User: A tyrosine on one of the target's strands sits directly against a glycine of the binder. What proteins are these? Here are the sequences.

Target, a DUF3219 family protein from Bacillales: MLQTDTHPTEVLLDHITIQAFNFTARTLKDEANGSERHLIGFDFVVAGPEQYHDITVHLYKQVFEVSVPSRQLSFTGTIHNYSTSIPKMTTGNDTVDFRLELIEKKA

Starting minibinder: SAALQQMVDLYNQFDRQRQAFQRQLEELKRQGASKAEIEAVKKQARDALDAAAKAIDDILKNNPGDKDRSYIEWIAEIIGFGIHIAYQILINN

This is the structural model for those sequences.
Amino acid sequence: MLQTDTHPTEVLLDHITIQAFNFTARTLKDEANGSERHLIGFDFVVAGPEQYHDITVHLYKQVFEVSVPSRQLSFTGTIHNYSTSIPKMTTGNDTVDFRLELIEKKA
Amino acid sequence: SAALQQMVDLYNQFDRQRQAFQRQLEELKRQGASKAEIEAVKKQARDALDAAAKAIDDILKNNPGDKDRSYIEWIAEIIGFGIHIAYQILINN
């Protein structure tokens, strides 16, 4: 497992900017065509059901132009894996923790 | 409320099952399991996803005036998104 960087990282999915943390990146060799495929993972926090809905509506499209400027990464990607928490259900500052793993789309 | 706890329990059950099916399918693929073995596990996963979807609907239908309704609905949406992604993974596997 790659060590994660806890400092915020900007990840762009098409037009949406995500302030990500625990960012990981690796490169996999694609046996079908010999090219390398990016696999990134990151966490972010969603504040409230409106933001949750807005983000998941976008994620339903499944294919994204992914950019991570700080790492000079750009690729067309799909969802490899995900997880979410449930809302904290505390003092009205309800948040959901999201983890996304995105993998470069095969040619 | 009890309905909220039901939905939280459903989320935890769904999350455990989703992860277990994912690991099981990855292991079968790594072992070179037959198409029949893989399809049997995919069917079990699909049946579990269908059951989770029905359970969500039942909790929502049976508790329209619950004091925690907004949280119940939000968690239902969280599970529903997870069901969608799980179906997509099964299709692409």
């Amino acid at each position: 497992m790659l060590q994660t960087d806890t400092h915020p990282t900007e990840v762009l999915l098409d037009h949406i900017t995500i302030q990500a943390f625990n960012f990981t990146a690796r490169t996999l060799k694609d046996e079908a065509n010999g090219s390398e495929r990016h696999l990134i993972g990151f966490d972010f926090v969603v504040a409230g059901p409106e933001q949750y809905h807005d983000i998941t509506v976008h994620l339903y499209k499944q294919v994204f132009e992914v950019s991570v400027p700080s790492r000079q990464l750009s690729f067309t990607g799909t969802i490899h894996n995900y997880s979410t928490s449930i809302p904290k259900m505390t003092t009205g500052n309800d948040t959901v923790d999201f983890r996304l793993e995105l993998i470069e789309k095969k040619a | 409320s009890a309905a909220l706890q039901q939905m939280v329990d459903l989320y935890n059950q769904f999350d455990r099952q989703r992860q277990a099916f994912q690991r099981q399918l990855e292991e079968l693929k790594r072992q070179g399991a037959s198409k029949a073995e893989i399809e049997a596990v995919k069917k079990q996963a699909r049946d579990a996803l269908d059951a989770a979807a029905k359970a969500i609907d039942d909790i929502l239908k049976n508790n329209p005036g619950d004091k925690d309704r907004s949280y119940i609905e939000w968690i239902a949406e969280i599970i529903g998104f997870g069901i969608h992604i799980a179906y997509q993974i099964l299709i692409n596997n």

Advisor: That tyrosine is the target's Y82, part of a site that spans strands, helices and loops. The binder meets it with helices 1 and 3. Every structure and outcome here is computed, and none is measured. Each design makes replacements in the baseline, the best binder so far.

User: What happens to binding with Y to F at position 11 and A to S at position 53?

Advisor: Predicted binding stays about level, so the baseline stands. Y11, on helix 1, hydrogen-bonds to the backbone of the target's T84 and touches its S85 and I86. F11 lacks the hydroxyl and keeps no lasting contact, while position 53, on helix 2, stays clear of the target. Helix 1 loses other contacts and helix 3 gains some, which may balance out.

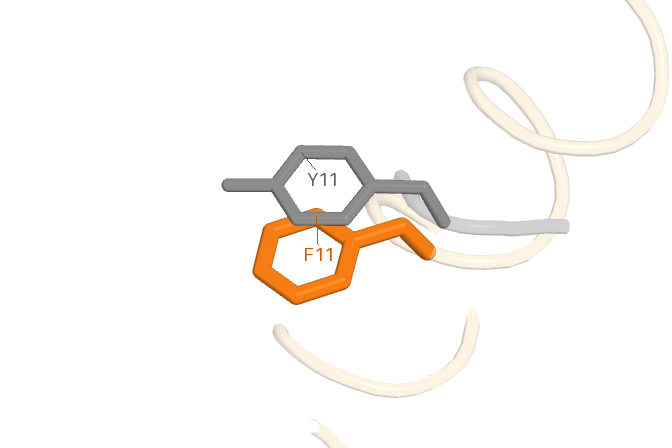
Y to F at position 11, with the old binder overlaid on the new pose and no target residue near enough to draw; close-ups show old side chains in gray, new ones in orange and target residues in blue. Dashes in these pictures mark polar contacts in a single prediction; the text counts only contacts that most of the models share.

User: Would I to R at position 75 with E to K at position 77 count as affinity maturation?

Advisor: No, predicted affinity erodes sharply. On helix 3, I75 rests against the target's I86, P87 and M89, while E77 touches its Y52 and hydrogen-bonds to its H53. The new binder cannot be placed reliably. A charge in that greasy patch or the charge reversal beside H53 could be responsible.

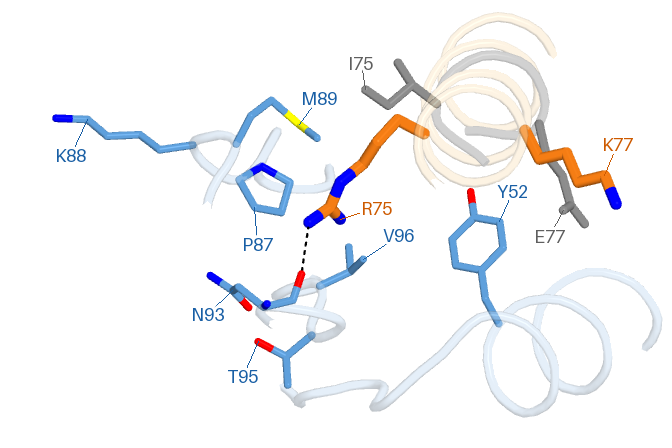
I to R at position 75 and E to K at position 77, with target residues including Y52, P87 and M89.

User: True or false: Y to F at position 11 with E to F at position 77 would cost some binding.

Advisor: True, much of the predicted binding is lost, and no dependable complex emerges. F11 was tolerated earlier, so suspicion falls on F77, whose ring cannot reproduce the glutamate's hydrogen bond to the target's H53.

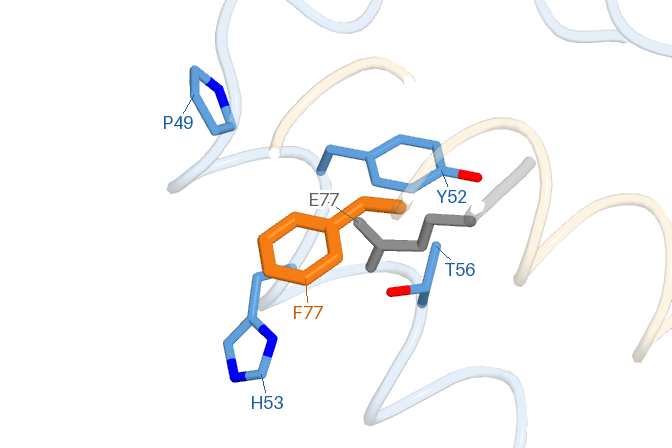
E to F at position 77, with the target's P49, Y52, H53 and T56.

User: Sort Y to I at position 11 with F to L at position 81: stronger, weaker or no change?

Advisor: A far weaker binder, by prediction. The binder's F81, on helix 3, nestles among the target's T56, L59, Y60 and F98. Leucine may fill that space poorly, but position 11 also loses its ring, and the pose is too uncertain to show what happens.

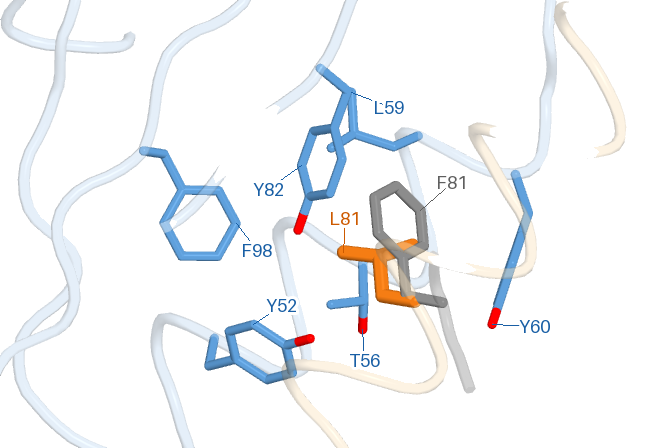
F to L at position 81, with target residues including T56, L59, Y60 and F98.

User: Is I to M at position 78 with H to F at position 84 worth pursuing?

Advisor: Yes, it is predicted to bind better and becomes the baseline. Both positions are on helix 3. I78 touches only the target's Y52, whereas the longer, flexible M78 also reaches P87 and V96. The binder's F84 keeps the histidine's contact with the target's Y60 and adds Q62. Its R18 also gains hydrogen bonds to the target's N81 and Y82 backbone. Fuller nonpolar packing plausibly helps, though neither replacement is isolated.

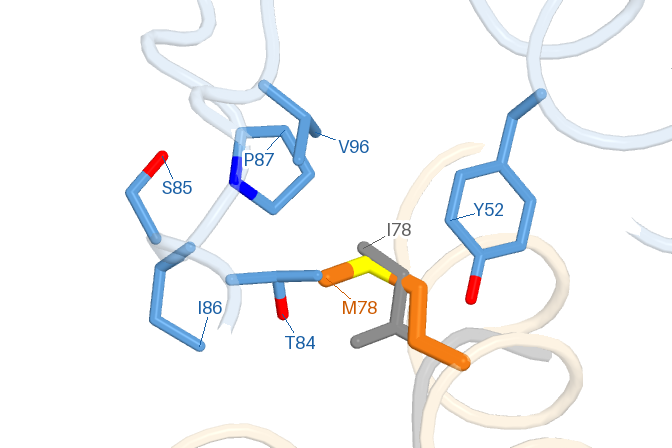
I to M at position 78, with target residues including Y52, P87 and V96.

User: Would G to N at position 82 with I to W at position 89 make the binder better?

Advisor: Probably not; it looks far worse in the prediction. On helix 3, G82 grazes the target's Y82, and N82 presses against it and forms a hydrogen bond. W89 loses the isoleucine's faint contact with the target's I79, H80 and N81, and the binder's R18 loses its bond to N81. The added bulk may disturb a close fit.

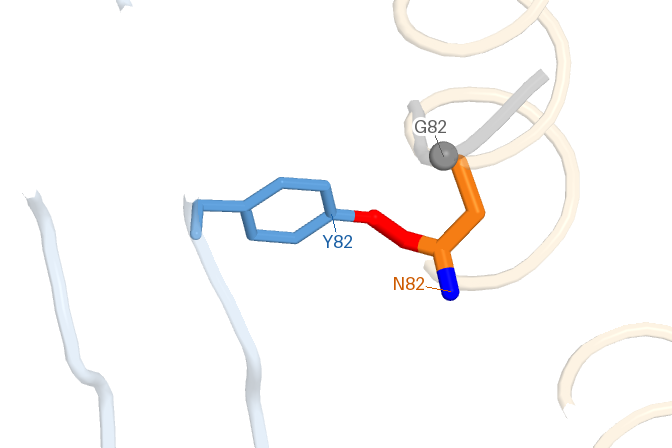
G to N at position 82, with the target's Y82.

User: What happens to binding with L to A at position 49 and I to Q at position 85?

Advisor: Predicted binding improves, and this becomes the baseline. Position 49, on helix 2, is away from the target. On helix 3, I85 touches the target's I79 and Y82, while the polar Q85 keeps only Y82. These contacts do not explain the gain.

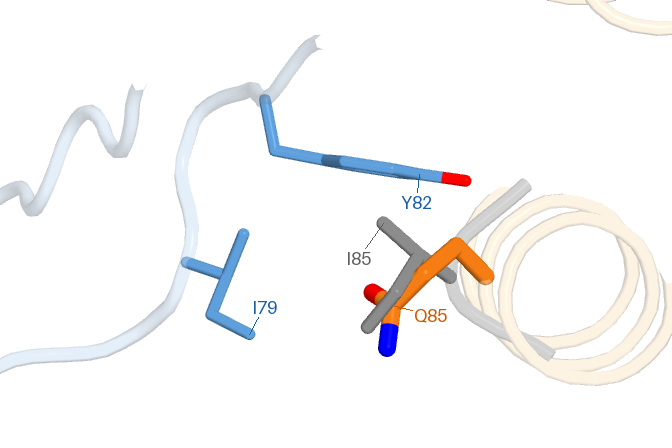
I to Q at position 85, with the target's I79 and Y82.

User: Would G to V at position 80 with G to R at position 82 mature affinity?

Advisor: No, modelled affinity drops steeply. Position 80, on helix 3, only brushes the target's Y60 either way. R82 trades the glycine's backbone hydrogen bond to the target's Y82 for side-chain contact with it and bonds to the target's T84. Meanwhile, the binder's L4, V8 and Y11 lose contacts, suggesting that the larger side chains displace helix 1.

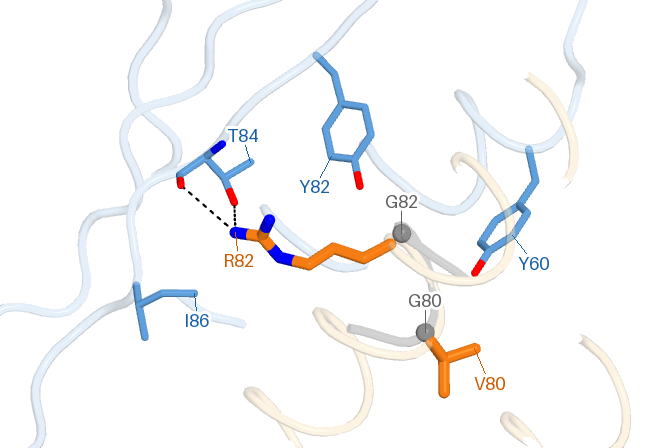
G to R at position 82 and G to V at position 80, with the target's Y60, Y82, T84 and I86.

User: True or false: R to L at position 18 with G to A at position 82 would cost some binding.

Advisor: True, the prediction shows a loss. R18, on helix 1, lies against the target's Y82 and hydrogen-bonds to its backbone and to N81. The shorter, nonpolar L18 does none of this. A82 preserves the glycine's backbone bond, so the missing arginine is the likelier cause.

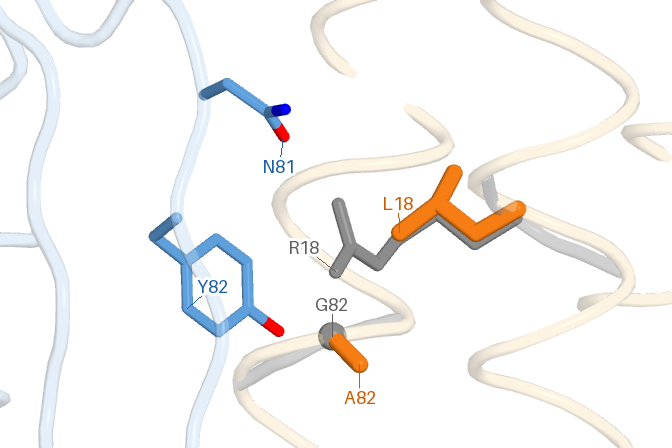
R to L at position 18 and G to A at position 82, with the target's N81 and Y82.

User: Which bin fits R to K at position 30 with I to A at position 91: stronger, weaker or no change?

Advisor: Essentially no change in predicted binding. Neither position 30, on helix 1, nor position 91, on helix 3, engages the target before or after. The baseline stays.

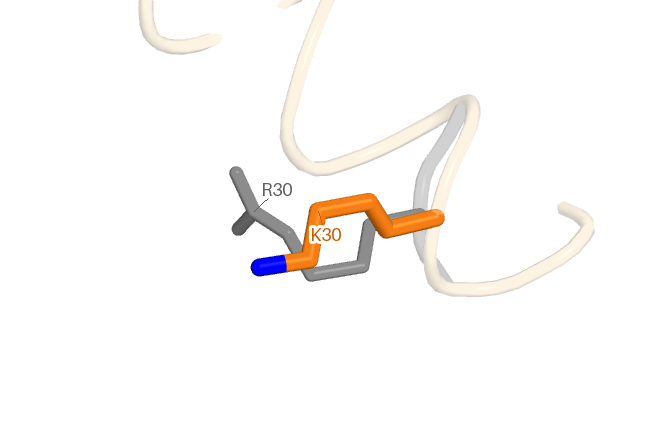
R to K at position 30, with no target residue near enough to draw.

User: Is N to R at position 12 with I to T at position 56 worth pursuing?

Advisor: Not for binding, which is predicted to stay about the same. On helix 1, R12 leans on the target's I86, which N12 only skims. Position 56, on helix 2, remains out of contact. Any benefit may be offset as the binder's Y11 loses its bond to the target's T84 backbone and M78 leaves the target's V96.

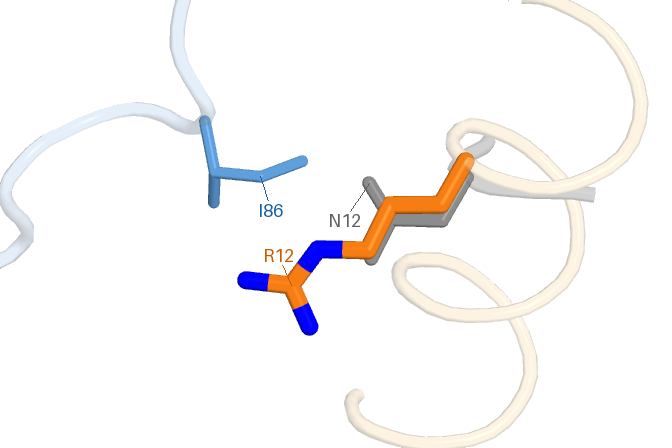
N to R at position 12, with the target's I86.

User: Would N to Q at position 12 with Q to N at position 22 make the binder better?

Advisor: Probably not; predicted binding looks unchanged. Q12 skims the target's I86 just as N12 does. On helix 1, Q22 hydrogen-bonds to the backbone of the target's H80, while the shorter N22 merely grazes N81. That bond seems dispensable here.

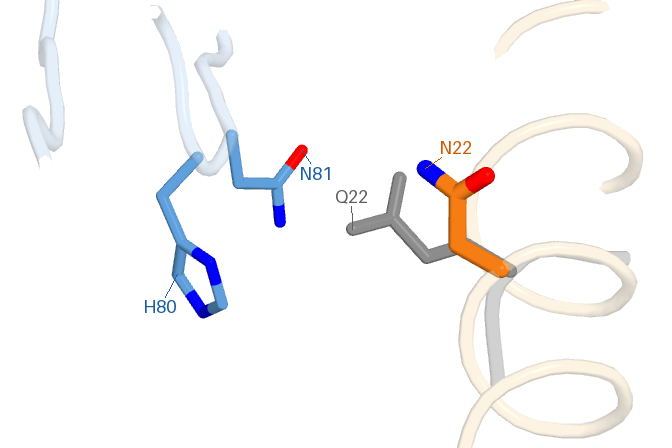
Q to N at position 22, with the target's H80 and N81.

User: What happens to binding with F to L at position 81 and Q to N at position 88?

Advisor: Predicted binding deteriorates greatly. In this baseline, F81 touches the target's T56, L59, Y60 and Y82, and L81 exchanges Y60 for F98. On helix 3, N88 retains the glutamine's contact and hydrogen bond with the target's Q62. That points toward the lost ring, although the binder's V8 and I75 also lose contacts with the target's loop.

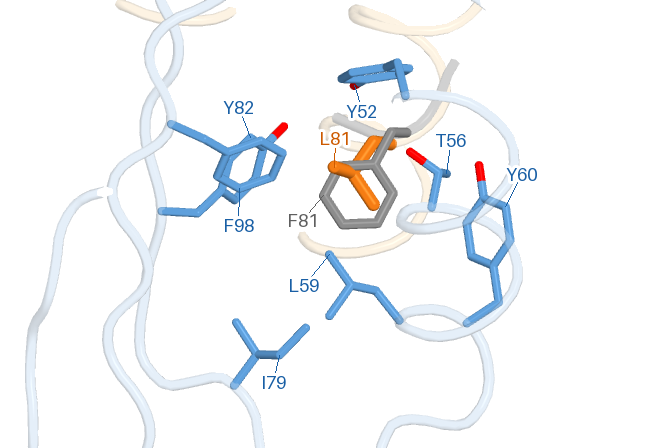
F to L at position 81, with target residues including T56, L59, Y60, Y82 and F98.

User: Would Q to R at position 22 with F to R at position 81 mature affinity?

Advisor: No, computed affinity falls a long way. R22 touches the target's N81 but gives up the bond to H80. The binder's R81 hydrogen-bonds to the target's H53, T56 and Y60 but abandons L59 and Y82, and its R18 and G82 also lose interactions with Y82. Polar bonds seem a poor substitute for a ring in this largely nonpolar pocket.

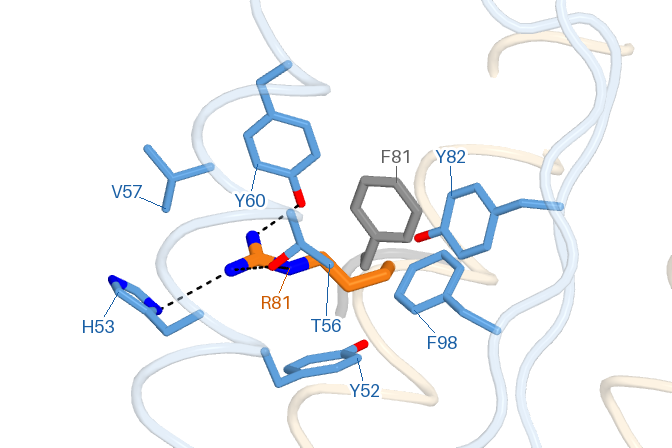
F to R at position 81, with target residues including H53, T56, Y60 and Y82.

User: True or false: Y to F at position 11 with A to D at position 48 would cost some binding.

Advisor: False; it gains predicted binding and becomes the baseline. F11 sheds the tyrosine's hydrogen bonds to the target's T84 but stays against I86, a good partner for a nonpolar ring. Position 48, on helix 2, touches the target in neither form. The contacts leave the gain unexplained, and since F11 was in a neutral pair earlier, it cannot take sole credit.

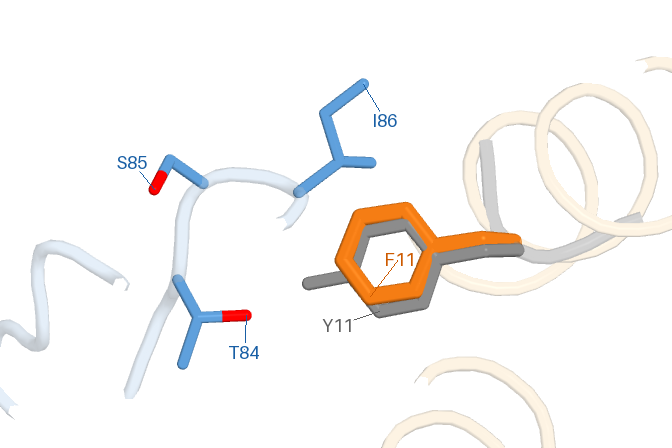
Y to F at position 11, with the target's T84, S85 and I86.

User: Sort R to A at position 18 with Q to G at position 88: stronger, weaker or no change?

Advisor: Much weaker, as modelled. A18 loses the arginine's hold on the target's N81 and Y82, and G88 no longer reaches its Q62. The binder's Q19 and Q22 also lose hydrogen bonds to that strand, so a whole polar network seems to unravel. Glycine may loosen helix 3 as well.

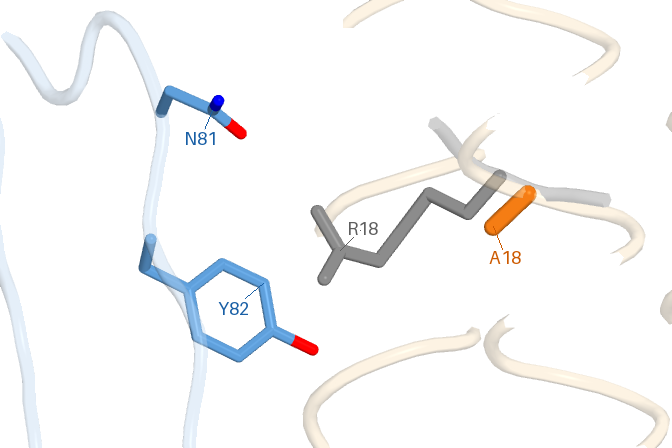
R to A at position 18, with the target's N81 and Y82.

User: Is Q to L at position 22 with M to I at position 78 worth pursuing?

Advisor: No, it is expected to bind worse. L22 cannot make the glutamine's bond to the target's H80 backbone, and the binder's Q19 loses its bond to the target's N81. I78 keeps the target's Y52 and P87 but falls short of V96. Losing the H80 bond was tolerated before, so methionine's reach may matter, though leucine could carry its own cost.

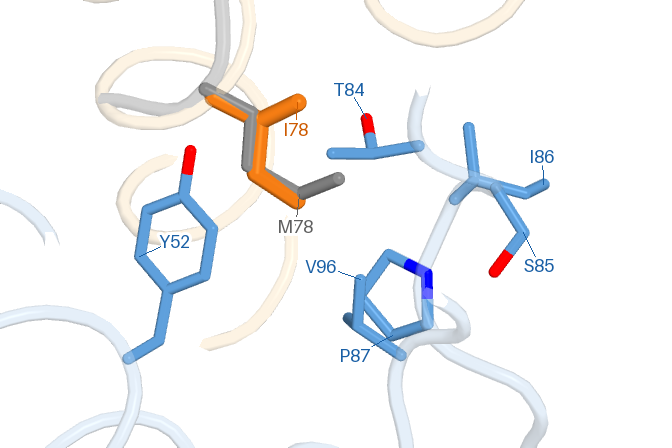
M to I at position 78, with target residues including Y52, P87 and V96.

User: Would E to A at position 77 with F to L at position 81 make the binder better?

Advisor: Probably not; the prediction is far worse. A77 loses the bond to the target's H53 and only brushes Y52 and Y60. L81 keeps the target's L59, Y60 and Y82 and gains a backbone bond to Y60, but loses T56. The binder's M78 also slips off the target's V96. Both smaller side chains may leave this helical face poorly covered.

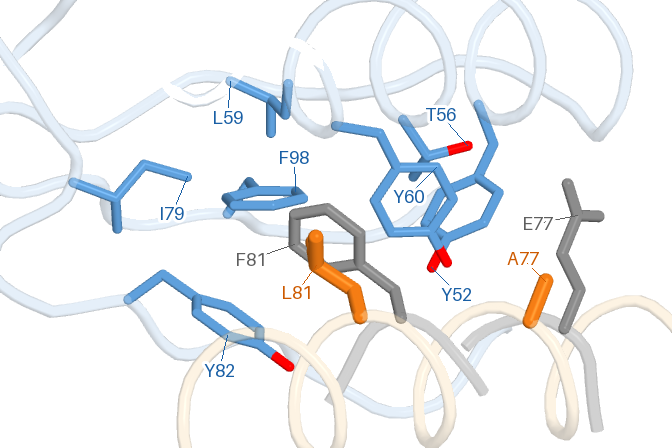
F to L at position 81 and E to A at position 77, with target residues including Y52, T56, L59, Y60 and Y82.

User: Which design is best overall?

Advisor: The baseline carrying F11, D48, A49, M78, F84 and Q85. It is predicted to bind far better than the start, with a confidently modelled interface.

Its sequence: SAALQQMVDLFNQFDRQRQAFQRQLEELKRQGASKAEIEAVKKQARDDADAAAKAIDDILKNNPGDKDRSYIEWIAEMIGFGIFQAYQILINN

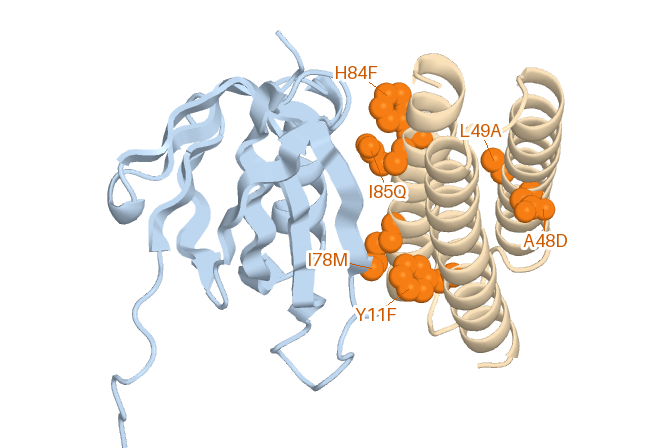
The final complex, with the target in pale blue, the binder in pale orange and side chains that differ from the start as orange spheres.

User: What does this target want from a binder?

Advisor: The predictions favor a largely nonpolar face on helix 3: an aromatic F81 against the target's T56, L59, Y60 and Y82, a flexible M78 reaching its Y52, P87 and V96, and F84 beside its Y60 and Q62. The binder's W74 lies between the target's Y52 and P87 and their neighbors, though it is never varied. Its L4, V8, F11, Y71 and I75 cover the target's loop residues from I86 to D94.

They also favor particular polar partners: E77 for the target's H53, and a long hydrogen-bond donor, R18, supported by Q19, for the target's N81 and Y82 backbone. The binder's Q85 and Q88 rest against the target's Y82 and Q62, respectively.

Because replacements come in pairs, individual blame remains an inference. Still, the predictions argue against bulk at binder position 82, positive charge at 75 or 77, and giving up R18, E77 or the ring of F81, even when new hydrogen bonds appear in exchange.